Replacements in an antibody Fv against the HMA domain of rat copper-transporting ATPase 2

A histidine, set between the methionine and the first cysteine of the copper-binding motif, was the most distinctive residue of the site on the target, an HMA domain of rat copper-transporting ATPase 2. Nothing here was measured; all structures and outcomes were computed.

Target sequence: ATLPLRIDGMHCKSCVLNIEGNIGQLPGVQNIHVSLENKTAQVQYDSSCITPLFLQTAIEALPPGYF

Starting Fv: VH: EVQLVESGGGLVQPGGSLRLSCAASGFVLSKQSMNWVRQAPGKGLEWVGEIKSKRYGSTTHYAESVKGRFTISRDDSKNSLYLQMNSLKTEDTAVYYCARGRGLYVAPEDEYDGTDPWGQGTTVTVSS VL: DIVMTQTPLSLSVTPGQPASISCKSSQSLVDDDGYSLLNWVLQKPGQSPQRLIYEVSKRDSGVPDRFSGSGSGTDFTLKISRVEAEDVGVYYCMQDYSRWTFGQGTKLEIK

Here is the predicted structure of the unmutated complex.
Amino acid sequence: ATLPLRIDGMHCKSCVLNIEGNIGQLPGVQNIHVSLENKTAQVQYDSSCITPLFLQTAIEALPPGYF
Amino acid sequence: EVQLVESGGGLVQPGGSLRLSCAASGFVLSKQSMNWVRQAPGKGLEWVGEIKSKRYGSTTHYAESVKGRFTISRDDSKNSLYLQMNSLKTEDTAVYYCARGRGLYVAPEDEYDGTDPWGQGTTVTVSS
Amino acid sequence: DIVMTQTPLSLSVTPGQPASISCKSSQSLVDDDGYSLLNWVLQKPGQSPQRLIYEVSKRDSGVPDRFSGSGSGTDFTLKISRVEAEDVGVYYCMQDYSRWTFGQGTKLEIK
């Protein structure tokens, strides 16, 4: 399955790499592409292994960016 | 959808106490920094204080005008934010708002509304 | 604390005419990634504040494109290309780079 996400608060390339690296390694995630310019992500995943809510929660659990 | 609802305002005498609540829905409150902002009658917006997300130790910070008298706390099980106001003064009379701080916000594209609204506010009147 | 200074503090505008509000910060609002953390908030009469623009120029969902923000660093501008009656209220600039601070507000009225 494919989950299109909007990601607000993503301001830098290191945020992109952090999201792609951490989320792409989760069991059930097949592929992830993050666009800094559009503030979006596309996540391909196995719905029997992982849920959209878990994916959303996992992204939000990463460091919130710079301050 | 993100919503914040303040409650607990009322009329109180100087020196009294009051506890405000802010119920959050549409996001996990403990994952965000949260702010209290007030507006005295006919005046502009004034920041009151913040509580950082749980990841950042839930540390609190306050404006000098309220430091030592106000305490911000959070109840994760109720997804609610609180403002305990003690030793109230007439100059604390205001509408009090809660608002979400800066951080990552993630939602499915068809559920993302692209807003970060404030609550409706709750009125505190401190009058002798 | 970062001081935010708005000018003018009051505007009276004929419907259909443009309006412009300036906001200056006492220090840079640029984060480590080059983004200026400046927001515009509108409070319509009798309502709670609502964010219009974040990160200088990004409109919240549902905000008409006649509202535009610009600027960088310490100097910022909100423009309304054609003022409408529903635009009346008080406009605040606000920084969330650090502890939040607000400009004094600009009251927009219809002439």
């Amino acid at each position: 399955a494919t989950l299109p996400l909007r990601i607000d608060g993503m301001h830098c390339k290191s945020c992109v790499l952090n999201i792609e690296g951490n989320i792409g390694q989760l069991p059930g995630v097949q592929n992830i592409h993050v666009s800094l310019e559009n503030k979006t992500a596309q996540v391909q995943y196995d719905s029997s292994c992982i849920t959209p809510l878990f994916l959303q929660t996992a992204i939000e659990a990463l460091p919130p960016g710079y301050f | 959808e993100v919503q914040l609802v303040e409650s607990g305002g009322g009329l109180v005498q100087p020196g009294g106490s009051l506890r405000l609540s802010c119920a959050a829905s549409g996001f996990v409150l403990s994952k965000q920094s949260m702010n209290w902002v007030r507006q005295a009658p006919g005046k502009g917006l004034e920041w009151v204080g913040e509580i950082k997300s749980k990841r950042y130790g839930s540390t609190t910070h306050y404006a000098e005008s309220v430091k030592g008298r106000f305490t911000i706390s959070r109840d994760d099980s109720k997804n609610s934010l609180y403002l305990q106001m003690n030793s109230l003064k007439t100059e604390d009379t205001a509408v009090y708002y809660c608002a979400r701080g800066r951080g990552l916000y993630v939602a499915p594209e068809d559920e993302y509304d692209g807003t970060d609204p404030w609550g409706q506010g709750t009125t505190v009147t401190v009058s002798s | 604390d970062i001081v935010m200074t708005q000018t003018p503090l009051s505007l009276s505008v004929t419907p259909g005419q443009p309006a412009s509000i300036s906001c200056k910060s006492s220090q840079s609002l640029v984060d480590d990634d080059g983004y200026s953390l400046l927001n515009w908030v509108l409070q319509k009469p009798g309502q709670s504040p609502q964010r219009l623009i974040y990160e200088v120029s990004k409109r919240d969902s549902g905000v008409p494109d006649r509202f535009s923000g610009s600027g960088s660093g310490t100097d910022f501008t909100l423009k309304i290309s054609r003022v409408e009656a529903e635009d009346v209220g008080v406009y605040y600039c606000m920084q969330d780079y650090s502890r939040w601070t607000f400009g004094q507000g600009t009251k927009l009225e219809i002439k």

Numbering ran sequentially along each chain and followed no antibody scheme. Each round was made from, and compared with, the parent sequence, meaning the best design up to that point. The starting Fv could not be placed reliably on the target.

1. Heavy-chain Leu104 in CDR-H3 was changed to Trp, together with light-chain Asp31 to Asn and Tyr35 to Phe in CDR-L1. None of the old residues had assignable contacts. Under these replacements, the predicted affinity did not move. The binding mode remained uncertain, and the parent sequence was retained.

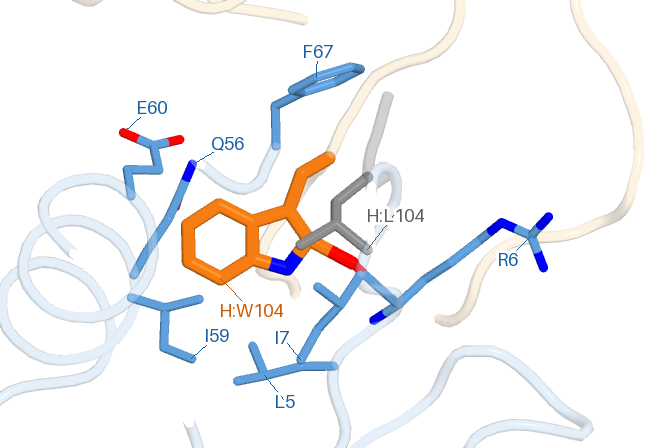
Heavy-chain Leu104 (gray, old) to Trp (orange, new) near target Ile7, Ile59 and Glu60 (blue), with the old binder laid onto the new pose. Only one of the repeated predictions is pictured each time, with dashes for its possible hydrogen bonds; only those that persist from model to model count as bonds in the text.

2. Heavy-chain Pro108 to Leu in CDR-H3 was combined with light-chain Tyr97 to Arg in CDR-L3, both at positions without known partners. The pair seemed inconsequential for predicted binding. No dependable interface emerged, and neither replacement was kept.

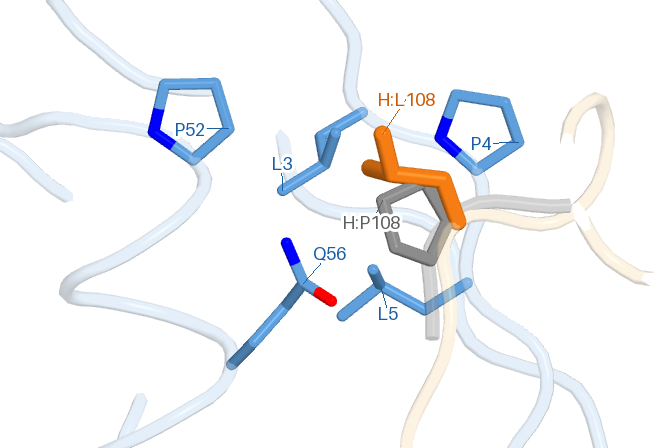
Heavy-chain Pro108 to Leu, with target Pro4, Leu5 and Gln56.

3. Heavy-chain Lys31 in CDR-H1, whose contacts were likewise undefined, was changed to Thr. Afterward, the Fv was expected to bind as poorly as before. Removing this positive charge did not settle its position, and Lys stayed.

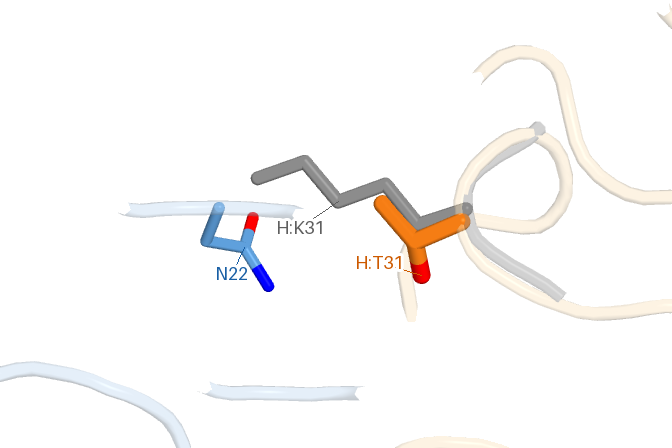
Heavy-chain Lys31 to Thr near target Asn22, with the old binder laid onto the new pose.

4. Heavy-chain Tyr105 to Val and Pro108 to Leu altered two CDR-H3 residues with no established contacts. The computed affinity was unchanged. The model again offered no trustworthy interface to interpret, and both were dropped.

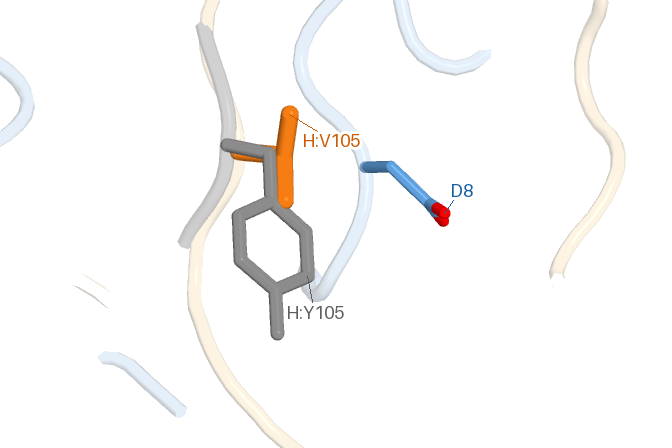
Heavy-chain Tyr105 to Val, with target Asp8.

5. Heavy-chain Arg102 in CDR-H3, also without an assigned partner, was changed to Tyr. Placed in the parent sequence, this seemed to make no difference to predicted binding. Exchanging a charge for an aromatic ring left the complex unresolved, and Arg was retained.

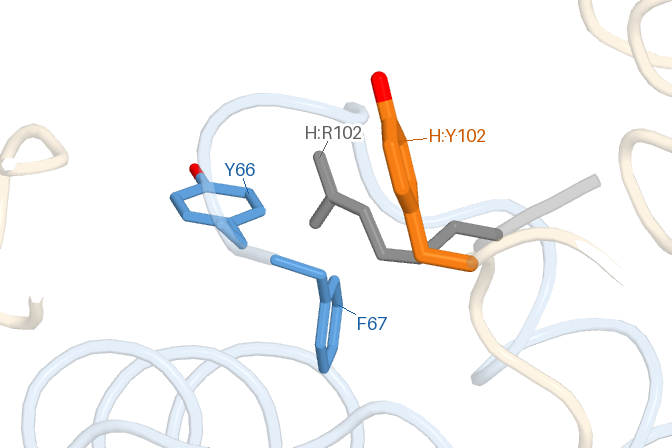
Heavy-chain Arg102 to Tyr, with target Tyr66 and Phe67.

6. Heavy-chain Gln32 to Phe in CDR-H1 was paired with heavy-chain Leu104 to Trp; neither old residue had defined contacts. After these replacements, the Fv was predicted to bind far more tightly, and it became the parent sequence. Trp104 lay against target Ile7, Gly9, Met10, Glu60 and Pro64 and hydrogen-bonded to the Glu60 backbone, whereas Phe32 only grazed target Asp8. An indole offers a broad nonpolar face and an NH donor, which plausibly suited this mix of hydrophobic side chains and exposed backbone. The round did not separate the two replacements, however, and Trp104 had brought no gain in the combination of round 1.

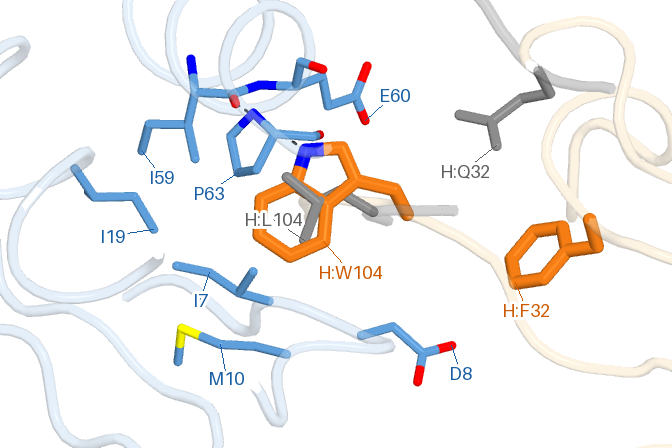
Heavy-chain Leu104 to Trp and Gln32 to Phe, with target Ile7, Asp8, Met10 and Glu60.

7. In CDR-H2, heavy-chain Arg55 was changed to Lys and Tyr56 to Asp. Both had rested on target Pro64, and Arg55 had hydrogen-bonded to the target Glu60 backbone. Under this pair, the modelled affinity moved downward, so it was discarded. Lys55 still met Pro64 but bonded to the target Leu62 backbone, and Asp56 touched target Tyr66. Light-chain Asp33 and Glu55 also reached target Lys13 and His11, respectively. Losing an aromatic ring against proline may have outweighed these gains, although neither replacement was tested alone.

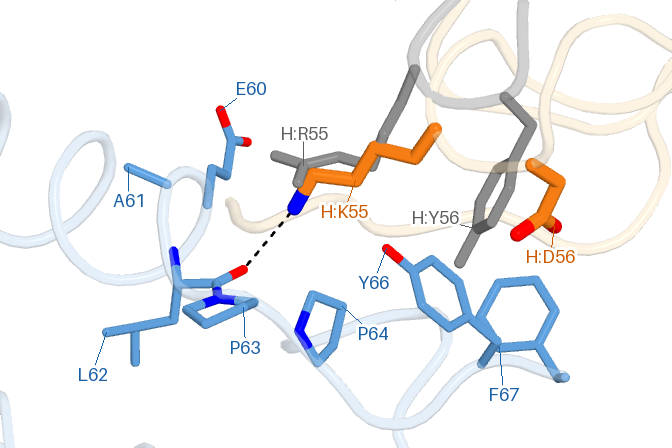
Heavy-chain Arg55 to Lys and Tyr56 to Asp, with target Glu60, Leu62, Pro64 and Tyr66.

8. Heavy-chain Trp104 to Phe was combined with Val106 to Tyr in the same loop. Trp104 had covered the patch around target Met10, while Val106 had nestled among target Leu5, Ile7, Gln56, Ile59 and Glu60, its backbone bonding to Glu60. The pair seemed strongly unfavorable to predicted binding and was not kept. The Fv no longer had a credible position. Phe lacks the indole donor, and Tyr may have been too bulky for the valine's niche; either could have contributed.

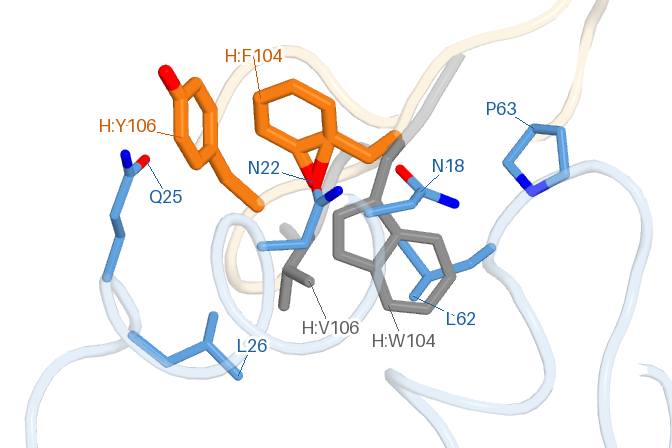
Heavy-chain Trp104 to Phe and Val106 to Tyr near target Asn22, Leu26 and Leu62, with the old binder laid onto the new pose.

9. Heavy-chain Tyr105, which lay against target Asp8 and shared a backbone hydrogen bond with it, was changed to Ile. Afterward, the Fv was expected to bind more loosely, and Tyr stayed. Ile preserved both interactions, and heavy-chain Tyr56, Arg102 and Trp104 gained contacts with target Tyr66, His11 and Cys15, respectively. The contacts did not explain the decline.

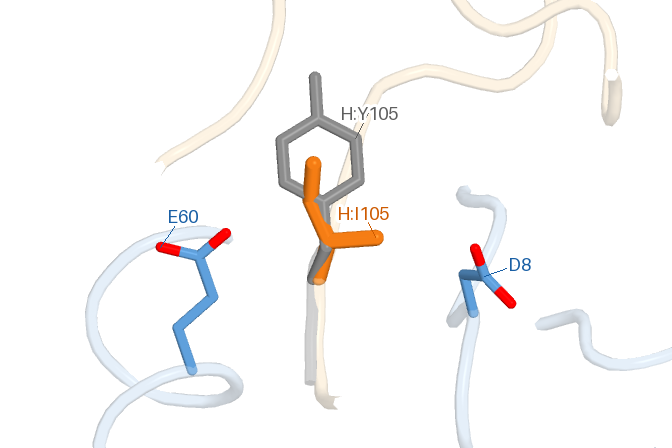
Heavy-chain Tyr105 to Ile, with target Asp8 and Glu60.

10. Heavy-chain Trp104, which spanned target Ile7, Met10 and Pro64 and bonded to the Glu60 backbone, was changed to Ile. Under this replacement, the predicted affinity fell, and Trp was retained. Ile only skimmed the patch and formed no hydrogen bond. Heavy-chain Arg55 shifted from target Glu60 and Pro64 to Ala61 and Pro63, and heavy-chain Lys31 met Glu60. This single replacement suggested that the indole's size, its donor or both mattered.

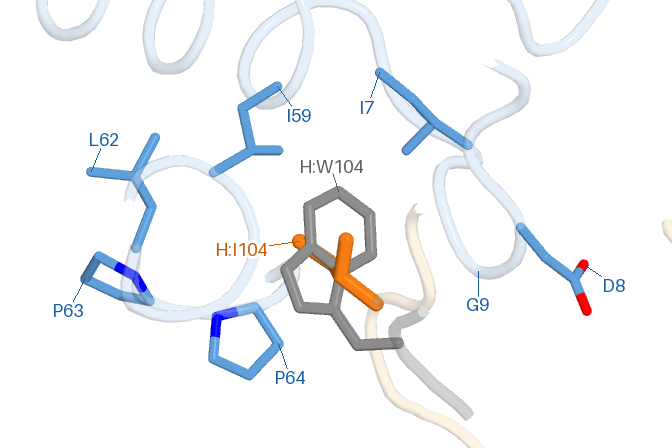
Heavy-chain Trp104 to Ile, with target Ile7, Gly9, Ile59 and Pro64.

11. Heavy-chain Tyr112 in CDR-H3, which leaned on target Arg6, was changed to Trp. In the parent sequence, this seemed unfavorable to computed binding, and it was dropped. Trp112 still contacted Arg6, heavy-chain Lys31 touched target Glu60, and heavy-chain Arg102 and Trp104 gained hydrogen bonds to the target backbone at Tyr66 and Leu62. These contacts gave no clear cause, though the larger ring may have fitted less comfortably.

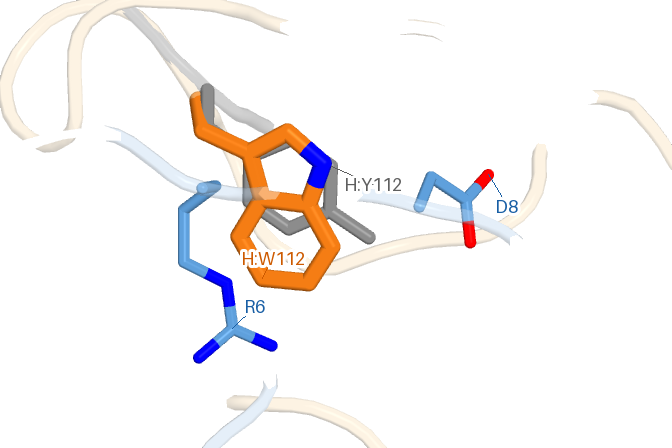
Heavy-chain Tyr112 to Trp, with target Arg6 and Asp8.

12. Heavy-chain Tyr105, the partner of target Asp8, was changed to Val. Afterward, the Fv was predicted to bind about as before, and the parent sequence stood. Val kept the backbone hydrogen bond but lost the packing, while light-chain Glu55 gained a hydrogen bond to target His11. The ring thus appeared dispensable, but why Val was tolerated when the similarly branched Ile was not remained unclear.

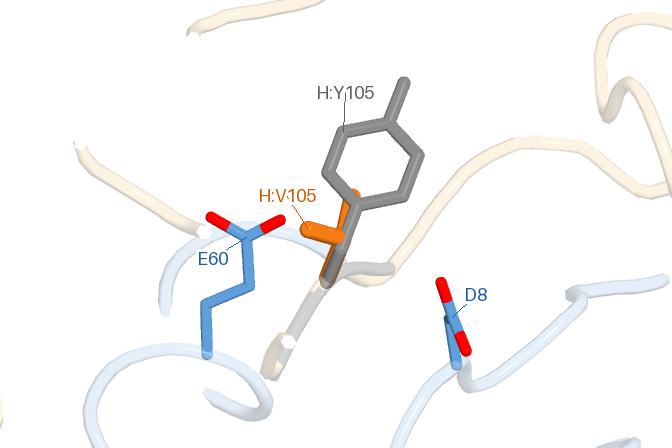
Heavy-chain Tyr105 to Val, with target Asp8 and Glu60.

13. Light-chain Asp31 was changed to Asn and Tyr35 to Phe. Asp31 had only brushed target His11, whereas Tyr35 had rested against it. Under this pair, the modelled affinity moved sharply downward, and the parent sequence was retained. No reliable complex remained to show why. The same pair might have masked a benefit of heavy-chain Trp104 in round 1.

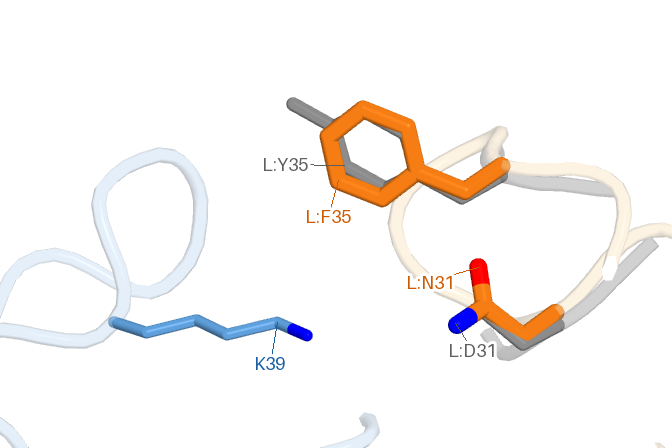
Light-chain Asp31 to Asn and Tyr35 to Phe near target Lys39, with the old binder laid onto the new pose.

14. Heavy-chain Arg55 to Ala was combined with light-chain Tyr35 to Phe and Leu37 to Phe, both in CDR-L1. Arg55 had engaged target Pro64 and the Glu60 backbone, Tyr35 had touched target His11, and Leu37 had lacked a lasting partner. The set seemed favorable to predicted binding and was carried forward. Ala55 contacted target Pro64 and Phe67, both new rings met His11, and Phe35 also reached target Leu36. Heavy-chain Trp104 added a hydrogen bond to the target Leu62 backbone. Aromatic packing around the histidine and a closer approach by the small Ala could each have helped, but their shares were not separable.

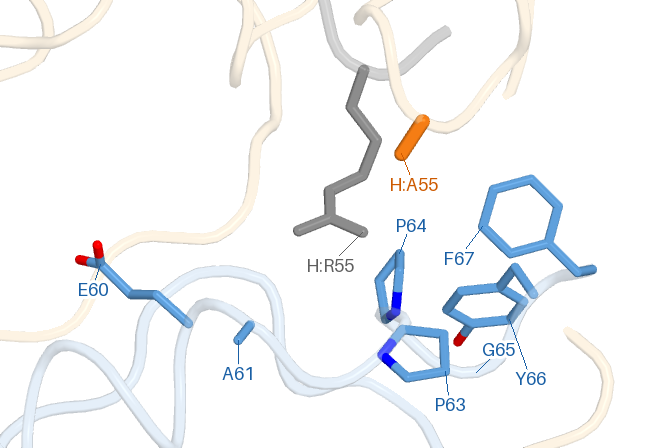
Heavy-chain Arg55 to Ala, with target Glu60, Pro64 and Phe67.

15. Light-chain Asp31, still in marginal contact with target His11, was changed to Asn. After this replacement, the Fv was expected to bind more tightly, and it became the parent sequence. Asn31 hydrogen-bonded to the His11 backbone and lay against target Phe67. An amide can donate a hydrogen bond where a carboxylate cannot, and is less costly to bury, which probably accounted for the gain. Both replacements from round 13 were now present, so their effect appeared to depend on light-chain Phe37, heavy-chain Ala55 or both.

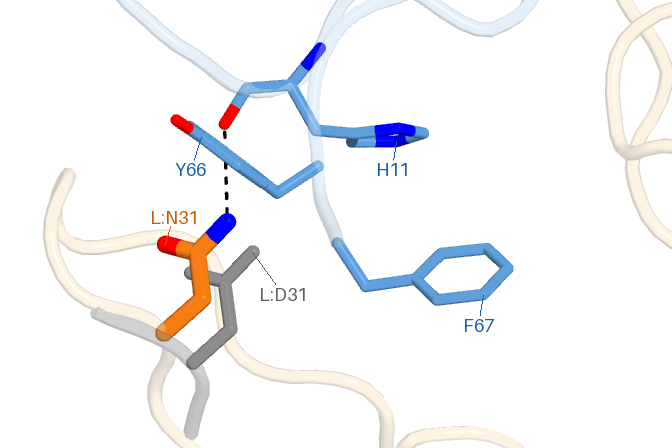
Light-chain Asp31 to Asn, with target His11, Tyr66 and Phe67.

The best design overall carried heavy-chain Phe32, Ala55 and Trp104 with light-chain Asn31, Phe35 and Phe37. It was predicted to bind far better than the start, and its interface was modelled with moderate confidence.

Final Fv: VH: EVQLVESGGGLVQPGGSLRLSCAASGFVLSKFSMNWVRQAPGKGLEWVGEIKSKAYGSTTHYAESVKGRFTISRDDSKNSLYLQMNSLKTEDTAVYYCARGRGWYVAPEDEYDGTDPWGQGTTVTVSS VL: DIVMTQTPLSLSVTPGQPASISCKSSQSLVNDDGFSFLNWVLQKPGQSPQRLIYEVSKRDSGVPDRFSGSGSGTDFTLKISRVEAEDVGVYYCMQDYSRWTFGQGTKLEIK

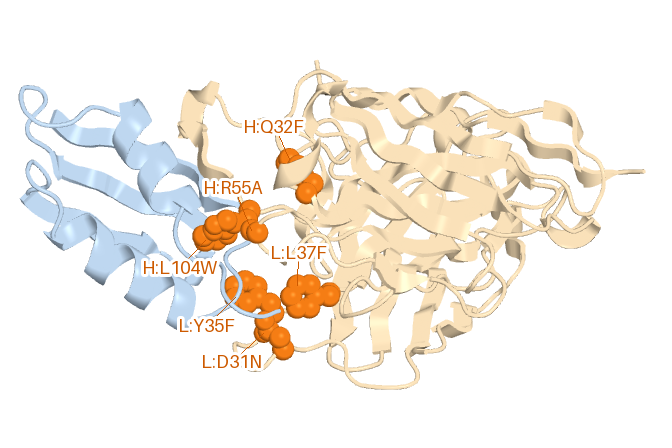
The final complex, with the target pale blue, the binder pale orange and side chains that differ from the start as orange spheres.

The predictions favored an interface built on CDR-H3. Heavy-chain position 104 suited a large aromatic hydrogen-bond donor, Trp, covering target Ile7, Met10 and Pro64 and bonding to the Glu60 and Leu62 backbone. Compact, hydrophobic heavy-chain Val106 fitted beside target Leu5 and Ile59. Heavy-chain residues 105, 107 and 109 paired through their backbones with the target strand at Asp8, Arg6 and Pro4, and heavy-chain Tyr112 lay over Arg6 and Asp8. The contribution of heavy-chain Phe32 was never isolated.

Around this core, the models favored neutral partners for target His11: an amide at light-chain 31 together with aromatic rings at 35 and 37. Target Pro64 accommodated a small residue at heavy-chain 55 beside an aromatic one at 56. Salt bridges joined heavy-chain Lys31 to target Glu60 and light-chain Glu55 to target Lys39, though their worth in this interface went untested. In the heavy chain, the predictions argued against Ile at 104 or 105, Trp at 112, Phe104 with Tyr106, and Lys55 with Asp56. They also disfavored the light-chain pair Asn31 and Phe35 when light-chain Leu37 and heavy-chain Arg55 were left in place.